# Shaping an antibody to a bacterial sorting domain

How does an antibody grip a surface where oily side chains sit right beside hydroxyls, charges and exposed backbone? It has to cover the nonpolar parts without stranding polar groups that would otherwise bond to water. We meet this problem on a Bacteroidota protein containing a secretion system C-terminal sorting domain.

Target sequence: MIKKLLCVMLFLLSYGWTEAQQIATTTDNPLPLEEQLSFYPNPAKEEVQLTNTTGDLVECTVFNILGDKVVSKSLASVQTDLSLEHVPSGVYIVAFYYKGQTITERLIKE

Starting antibody Fv: VH: EVQLVESGAEVKKPGSSVKVSCMASGGIFNSYVFSWVRQAPGQGLEWMGGILLILGKTNYAQKFQGRVTITADASTSTVYMELSSLRSEDTAVYYCARANPFAPPDEPRRGLDVWGQGTTVTVSS VL: QSALTQPASLSGSPGQSITISCSGSSSDISSGYKISWYQQHPGKAPKLIIYDVSNRPSGVSDRLSGSKSGTTASLTISGLQAEDEADYYCSSSRLGLKIVFGGGTKLTVL

The two are predicted to dock like this:
Amino acid sequence: MIKKLLCVMLFLLSYGWTEAQQIATTTDNPLPLEEQLSFYPNPAKEEVQLTNTTGDLVECTVFNILGDKVVSKSLASVQTDLSLEHVPSGVYIVAFYYKGQTITERLIKE
Amino acid sequence: EVQLVESGAEVKKPGSSVKVSCMASGGIFNSYVFSWVRQAPGQGLEWMGGILLILGKTNYAQKFQGRVTITADASTSTVYMELSSLRSEDTAVYYCARANPFAPPDEPRRGLDVWGQGTTVTVSS
Amino acid sequence: QSALTQPASLSGSPGQSITISCSGSSSDISSGYKISWYQQHPGKAPKLIIYDVSNRPSGVSDRLSGSKSGTTASLTISGLQAEDEADYYCSSSRLGLKIVFGGGTKLTVL
Repeated sequence: MIKKLLCVMLFLLSYGWTEAQQIATTTDNPLPLEEQLSFYPNPAKEEVQLTNTTGDLVECTVFNILGDKVVSKSLASVQTDLSLEHVPSGVYIVAFYYKGQTITERLIKE
Repeated sequence: EVQLVESGAEVKKPGSSVKVSCMASGGIFNSYVFSWVRQAPGQGLEWMGGILLILGKTNYAQKFQGRVTITADASTSTVYMELSSLRSEDTAVYYCARANPFAPPDEPRRGLDVWGQGTTVTVSS
Repeated sequence: QSALTQPASLSGSPGQSITISCSGSSSDISSGYKISWYQQHPGKAPKLIIYDVSNRPSGVSDRLSGSKSGTTASLTISGLQAEDEADYYCSSSRLGLKIVFGGGTKLTVL
């Protein structure tokens, strides 16, 4: 008895995706936040693209290594542009604020 | 909510070493500074050192330079403090504590906002 | 000079206001360093009650306030209550990675 209903309900049942998807969901391990909140390119020149696939509004702040705020941005879209045009070259910390957590990643501005 | 759980009490002889663990739960580990602060019986708080995980930087108080080593294991969300060449005056409660230097404006920054329960280390012959 | 100076002890009566001072050198209390205050009851871990000079964490009474003038920080407790009897520590830090504590003040409520 072949059950094809899984193909209709948002499952892409094309040749093996279901096993990878099933394994990820059955491990009781939520998707890593770095897969949902990120930016590129890094190193960056004059701008970065901020990625937010959480489905929620996420606030983002860029800090210098002394902990001073440089720029802030609200991430209401999956992709948001952030200008670094007037940001000096150096190392920065990008902080995302989501569900009471602070997620950080190093940003290298050239 | 973030919690810090330290390893159990230790009794050590002079000249030996102690390694205290501090496991963080309920938060993202790599965004924080973890500090070690000790308190001898009836005495004040004494900062020993700390680690800023996102930059991989450690800093130690001058008094402990050369005797203390602070390390972290991100895969287990655990910070360690090892103090060598123990003396009787190293008898104290050893706290791990956390700061979020990159916290949002409405949350504590640069302050140690989460503390472990403390680990008593007794150095006696 | 690496220590912050606090009075060793202070006392006050219920309902009074009391101010605990915390003095340091310019290298310990400068514009780049932030002041925190901690309250510690006997047998308990310290609790952060003031950060960034004057801010209260969530759940800390508005009877507690912090300020700074020059190289002196101050913690003021208004409407003194029995539960305010504790040890109080100031600290100065930058990025939370270089911390100096005051010697502590034992506050007695009579």

All structures and binding effects here come from calculation, not experiment. HC and LC mark the antibody's heavy and light chains, each numbered sequentially. We compare every variant with the parent sequence, the best design up to that point.

## HC Ile54→Asp

We begin in CDR-H2, where HC Ile54 packs against target Ile93, Thr104, Glu105 and Arg106. With aspartate, predicted affinity falls sharply, and no reliable complex emerges. Burying a carboxylate against the target's isoleucine probably costs more than the nearby arginine can repay.

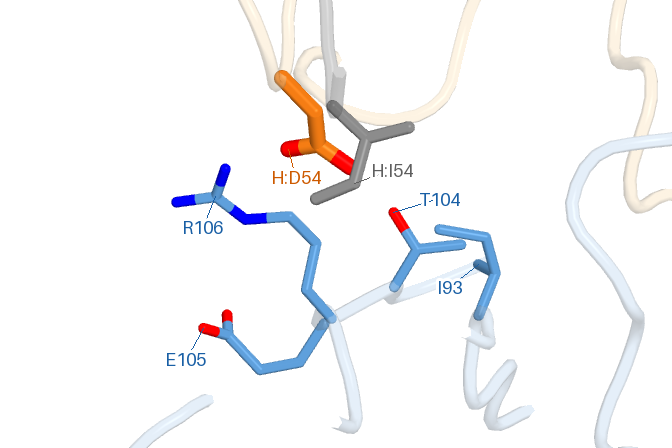
HC Ile54→Asp overlaid on the parent pose, with the old side chain gray, the new one orange, and target Ile93, Thr104, Glu105 and Arg106 blue. Here and below, any dashes link polar atoms that lie close in one sampled model; the discussion ignores those that don't recur across predictions.

## LC Leu95→Met

In CDR-L3, LC Leu95 grazes the target loop at Ile65, Leu66 and Gly67. Predicted binding is essentially unchanged by methionine. It rests on target Leu66 and Gly67, but this extra nonpolar contact seems worth little.

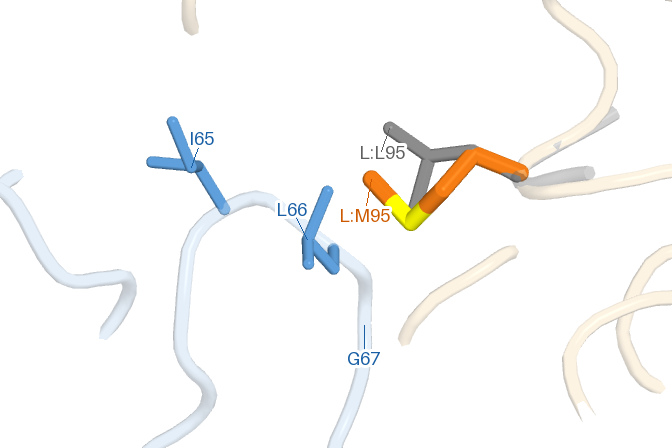
LC Leu95→Met beside target Ile65, Leu66 and Gly67.

## HC Arg109→Leu

HC Arg109, in CDR-H3, only brushes target Phe63, Gly67 and Lys69. Leucine makes the modelled interaction much weaker, and the pose becomes uncertain. Such light contacts do not explain the loss, though a branched side chain might disturb the antibody's loop.

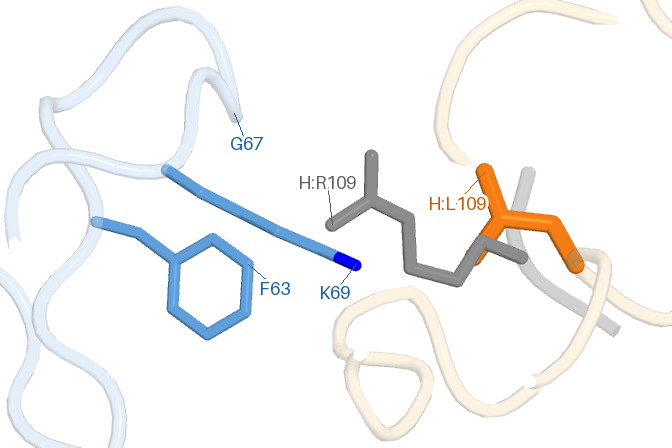
HC Arg109→Leu near target Phe63, Gly67 and Lys69.

## HC Pro104→Asp

In the same loop, HC Pro104 lies against target Tyr97. Aspartate is expected to hurt, and it leaves no dependable pose. Proline likely offers both a stiff backbone and a nonpolar face for the aromatic ring, while aspartate offers neither.

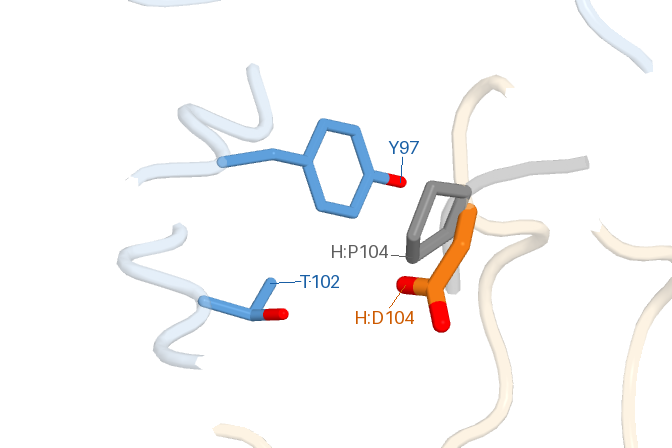
HC Pro104→Asp with target Tyr97 and Thr102.

## HC Arg109→Met and HC Arg110→Gln

Now we change HC Arg109, with its glancing contacts, together with HC Arg110, which hydrogen-bonds to the backbone of target Gly67. Predicted affinity holds about steady. Methionine skims target Phe63, and glutamine finds no lasting partner. Neither positive charge appears essential, so charge loss alone is a poor explanation for the leucine result.

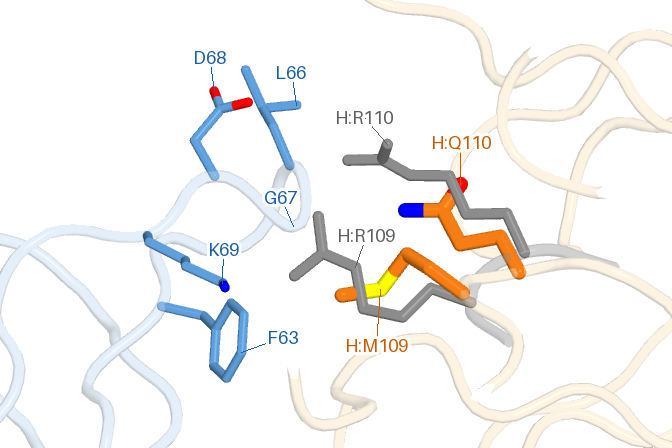
HC Arg109→Met and HC Arg110→Gln near target Phe63 and the Leu66 to Lys69 loop.

## LC Leu95→Asp

We return to LC Leu95 and its faint contact with target Ile65, Leu66 and Gly67. With aspartate, predicted binding is improved, and this becomes the parent sequence. Aspartate packs on target Leu66, while LC Arg94 gains a salt bridge to target Asp68 and the HC Ala103 backbone gains a hydrogen bond to target Tyr97. Since methionine also reaches that leucine without benefit, the gain may come from repositioning neighbors.

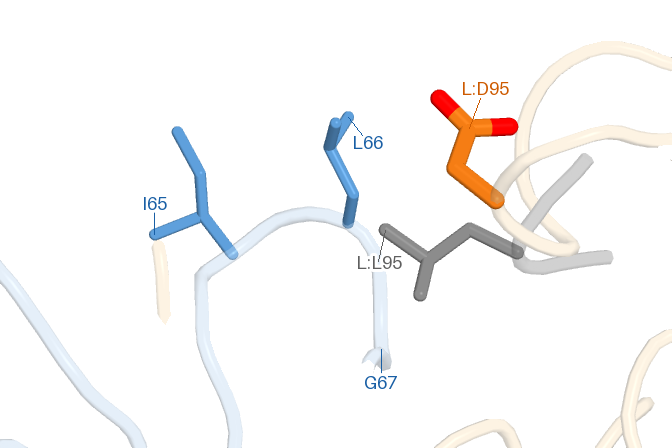
LC Leu95→Asp beside target Ile65, Leu66 and Gly67.

## HC Phe102→Val

HC Phe102, in CDR-H3, covers target Phe63, Ile93 and Thr104, and its backbone hydrogen-bonds to target Tyr97. Valine brings a steep fall in predicted affinity, with no convincing pose. It is probably too short to span the patch that the ring covers.

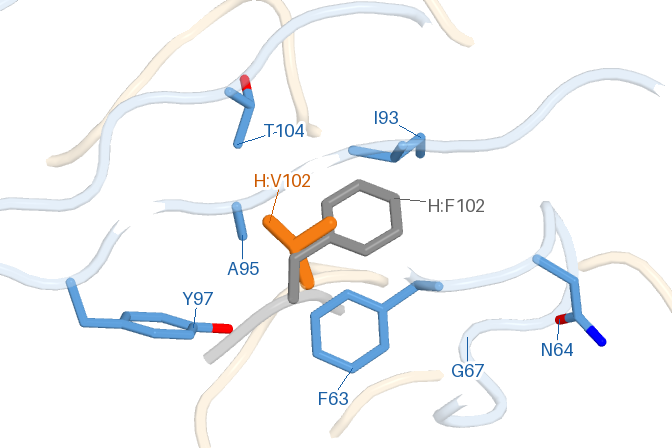
HC Phe102→Val amid target Phe63, Ile93, Ala95, Tyr97 and Thr104.

## HC Ser31→Ile and HC Ala103→Gly

HC Ser31, in CDR-H1, hydrogen-bonds to the target's Thr102 backbone and to Thr104, which it also packs against. HC Ala103 makes its backbone bond to target Tyr97. Mutating both leaves predicted binding far weaker and the complex poorly defined. Isoleucine removes a hydroxyl and adds bulk, while glycine may loosen CDR-H3, so either could be responsible.

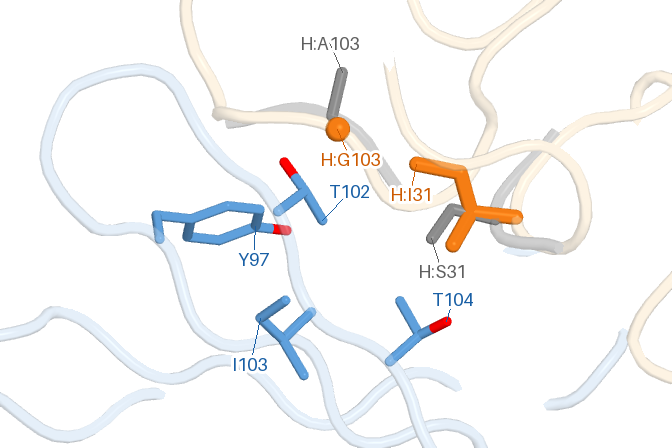
HC Ser31→Ile and HC Ala103→Gly with target Tyr97, Thr102, Ile103 and Thr104.

## HC Phe102→Leu

Next, leucine replaces the HC Phe102 ring that lies across target Phe63, Ile93 and Thr104. The modelled interaction gets much weaker, again without a trustworthy pose. Taken with valine, this suggests the patch needs a broad aromatic face as well as hydrophobicity.

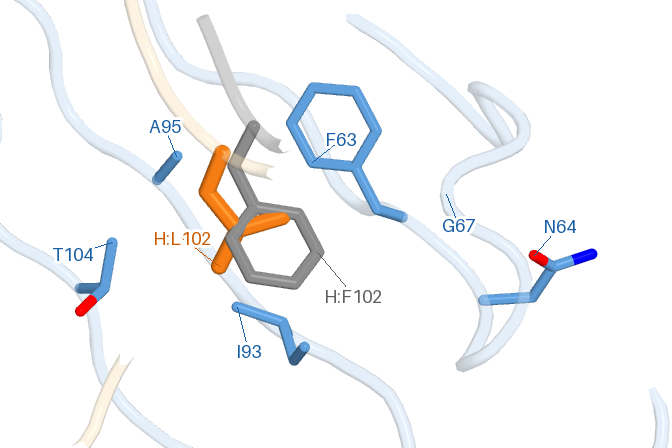
HC Phe102→Leu amid target Phe63, Ile93, Ala95 and Thr104.

## HC Ile28→Trp

In CDR-H1, HC Ile28 sits just within reach of target Glu34, Gln101, Thr102 and Ile103. Predicted affinity rises with tryptophan, and we carry it forward. The indole packs on target Glu34 and Ile103, plausibly filling space that isoleucine leaves open. HC Asn100 also gains packing on target Thr102, although HC Leu55 slips off target Arg106.

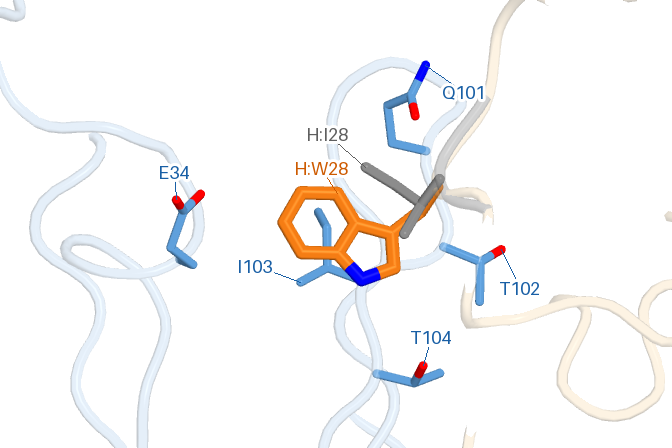
HC Ile28→Trp near target Glu34 and the Gln101 to Thr104 strand.

## HC Leu55→Val

In CDR-H2, HC Leu55 now rests on target Ile65 and Ile93. Shortening it to valine is expected to hurt badly. Valine only skims target Ile65, Val91 and Ile93, and both HC Ser31 and HC Asn100 lose hydrogen bonds to target Thr102. Leucine's reach seems to help seat the other loops too.

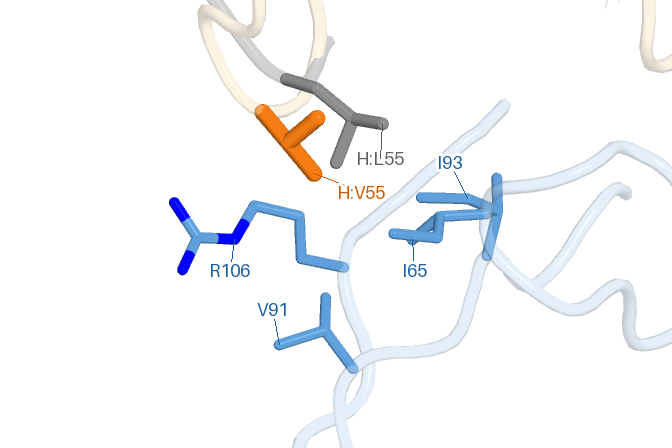
HC Leu55→Val facing target Ile65, Val91, Ile93 and Arg106.

## HC Arg110→Leu

In the current parent, HC Arg110 bonds to the target's Leu66 backbone and forms a salt bridge with its Asp68. Predicted binding barely moves with leucine, so we keep the parent. Leucine makes no persistent contact, but LC Arg94 picks up a bond to that same backbone, perhaps compensating.

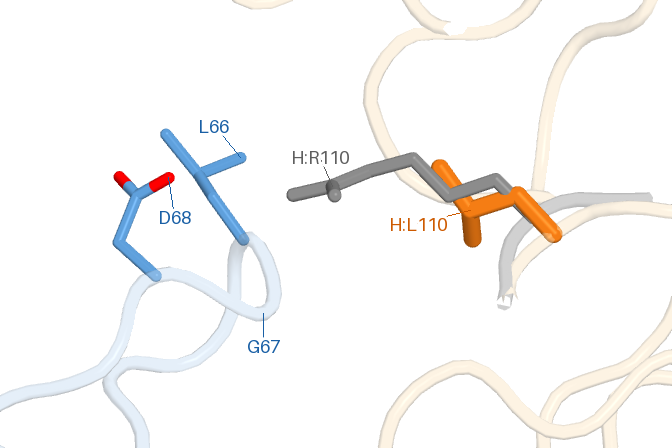
HC Arg110→Leu beside target Leu66, Gly67 and Asp68.

## HC Trp28→Asn and HC Arg110→Gly

Here we replace HC Trp28, packed on target Glu34 and Ile103, and HC Arg110, bonded to target Leu66 and Asp68. Predicted binding is greatly reduced. Asparagine hydrogen-bonds to target Thr104, glycine has no stable contact, and HC Arg109 settles on target Phe63. Meanwhile, HC Ser31 and HC Asn100 lose their hydrogen bonds to the target strand. Because HC position 110 tolerates other residues, losing the indole is the likelier cause, though glycine's flexibility could contribute.

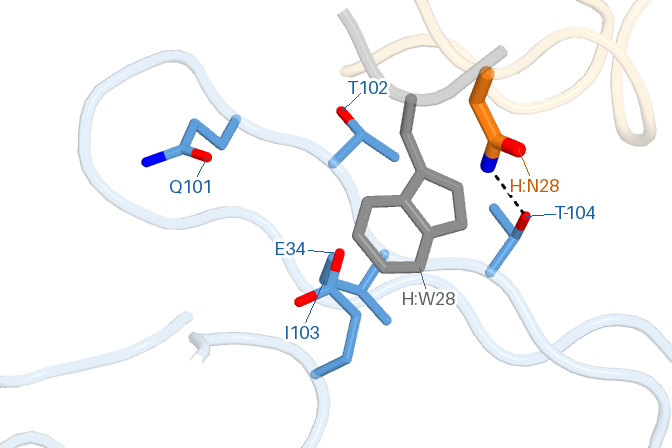
HC Trp28→Asn near target Glu34 and the Gln101 to Thr104 strand.

## HC Ile54→Val and HC Gly56→Asp

HC Ile54 packs on target Ile93, Thr104 and Glu105, while HC Gly56 has no regular partner. With both mutations, the modelled interaction gets stronger, giving us a new parent sequence. Valine keeps the packing and adds a backbone hydrogen bond to target Arg106, which aspartate lightly touches. HC Ser31 gains packing on target Thr102 and a bond to the target's Thr104 backbone. A closer fit and charge attraction are both plausible, but we cannot divide the credit.

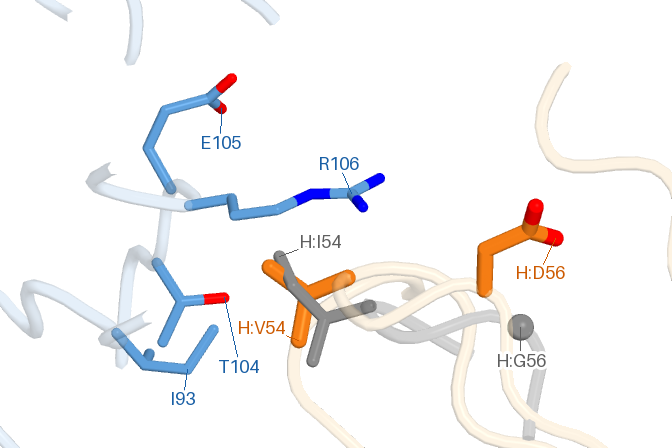
HC Ile54→Val and HC Gly56→Asp with target Ile93, Thr104, Glu105 and Arg106.

## HC Ala103→Leu and HC Pro104→Asn

Both residues engage target Tyr97, HC Ala103 through its backbone and HC Pro104 by packing. Predicted affinity drops steeply when both change, and no credible pose remains. Losing proline fits the earlier aspartate result, but crowding by leucine may also matter.

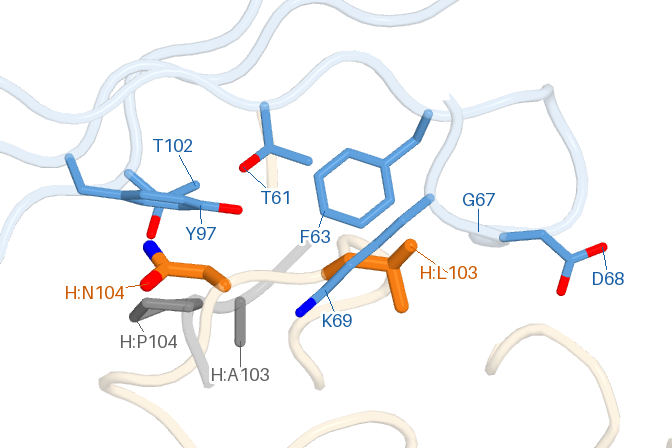
HC Ala103→Leu and HC Pro104→Asn overlaid on the parent pose, near target Phe63, Tyr97 and Thr102.

## HC Arg109→His

HC Arg109 now hydrogen-bonds to the backbone of target Gly67. Histidine leaves predicted binding about the same, and the parent stands. It makes the same bond, which apparently needs no guanidinium group.

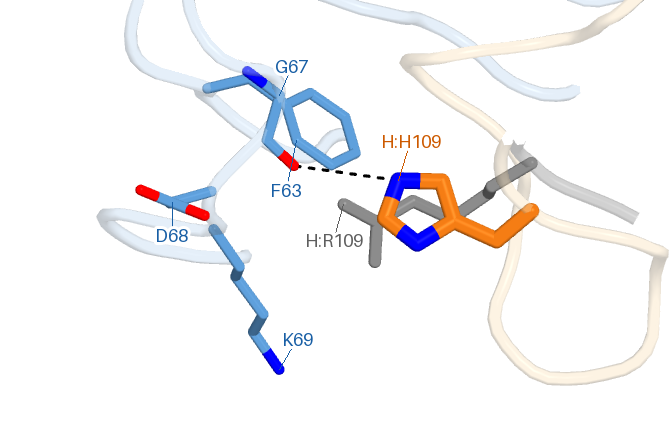
HC Arg109→His near target Phe63, Gly67, Asp68 and Lys69.

## HC Leu55→Ala and HC Pro101→Thr

HC Leu55 packs on target Ile65 and Ile93, while HC Pro101 just grazes target Phe63 and Gly67. After both mutations, predicted binding is much weaker. Alanine gives up the packing and makes a backbone bond to target Arg106, and threonine brushes target Leu66 and Gly67. HC Trp28 trades target Leu33 for Thr102, which HC Ser31 releases. This echoes valine at HC position 55, although removing proline may add to the damage.

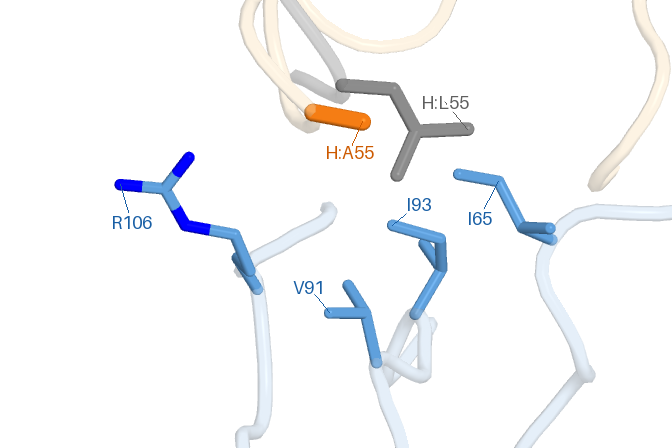
HC Leu55→Ala facing target Ile65, Val91, Ile93 and Arg106.

## What this target asks of a binder

The best design combines LC Leu95→Asp, HC Ile28→Trp, HC Ile54→Val and HC Gly56→Asp. Its predicted binding is far stronger than the starting antibody's, and its modelled interface is well defined.

Final sequence: VH: EVQLVESGAEVKKPGSSVKVSCMASGGWFNSYVFSWVRQAPGQGLEWMGGILLVLDKTNYAQKFQGRVTITADASTSTVYMELSSLRSEDTAVYYCARANPFAPPDEPRRGLDVWGQGTTVTVSS VL: QSALTQPASLSGSPGQSITISCSGSSSDISSGYKISWYQQHPGKAPKLIIYDVSNRPSGVSDRLSGSKSGTTASLTISGLQAEDEADYYCSSSRDGLKIVFGGGTKLTVL

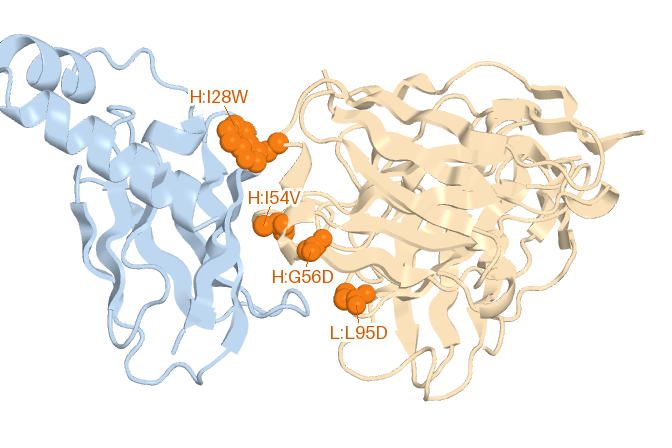
The final complex, with the target pale blue, the antibody pale orange, and side chains that differ from the start as orange spheres.

The predictions favor a nonpolar core around target Phe63, Ile65 and Ile93, covered by an aromatic ring at HC 102, leucine's reach at HC 55, and valine or isoleucine at HC 54. Beside it, they favor tryptophan at HC 28 against target Leu33, Glu34 and Ile103, and proline at HC 104 against target Tyr97. HC Ser31 and HC Asn100 supply compact polar partners for the target's threonine-bearing strand, though neither is tested alone.

Toward the rim, the models prefer aspartate at LC 95, next to the LC Arg94 salt bridge with target Asp68. They also favor aspartate at HC 56, near target Arg106, at least alongside HC Val54. The arginines at HC 109 and 110 look replaceable, although leucine at HC 109 fares poorly.

What the predictions warn against is aspartate at HC 54 or 104, and smaller side chains at HC 55 or 102. An added hydrogen bond does not appear to make up for lost packing.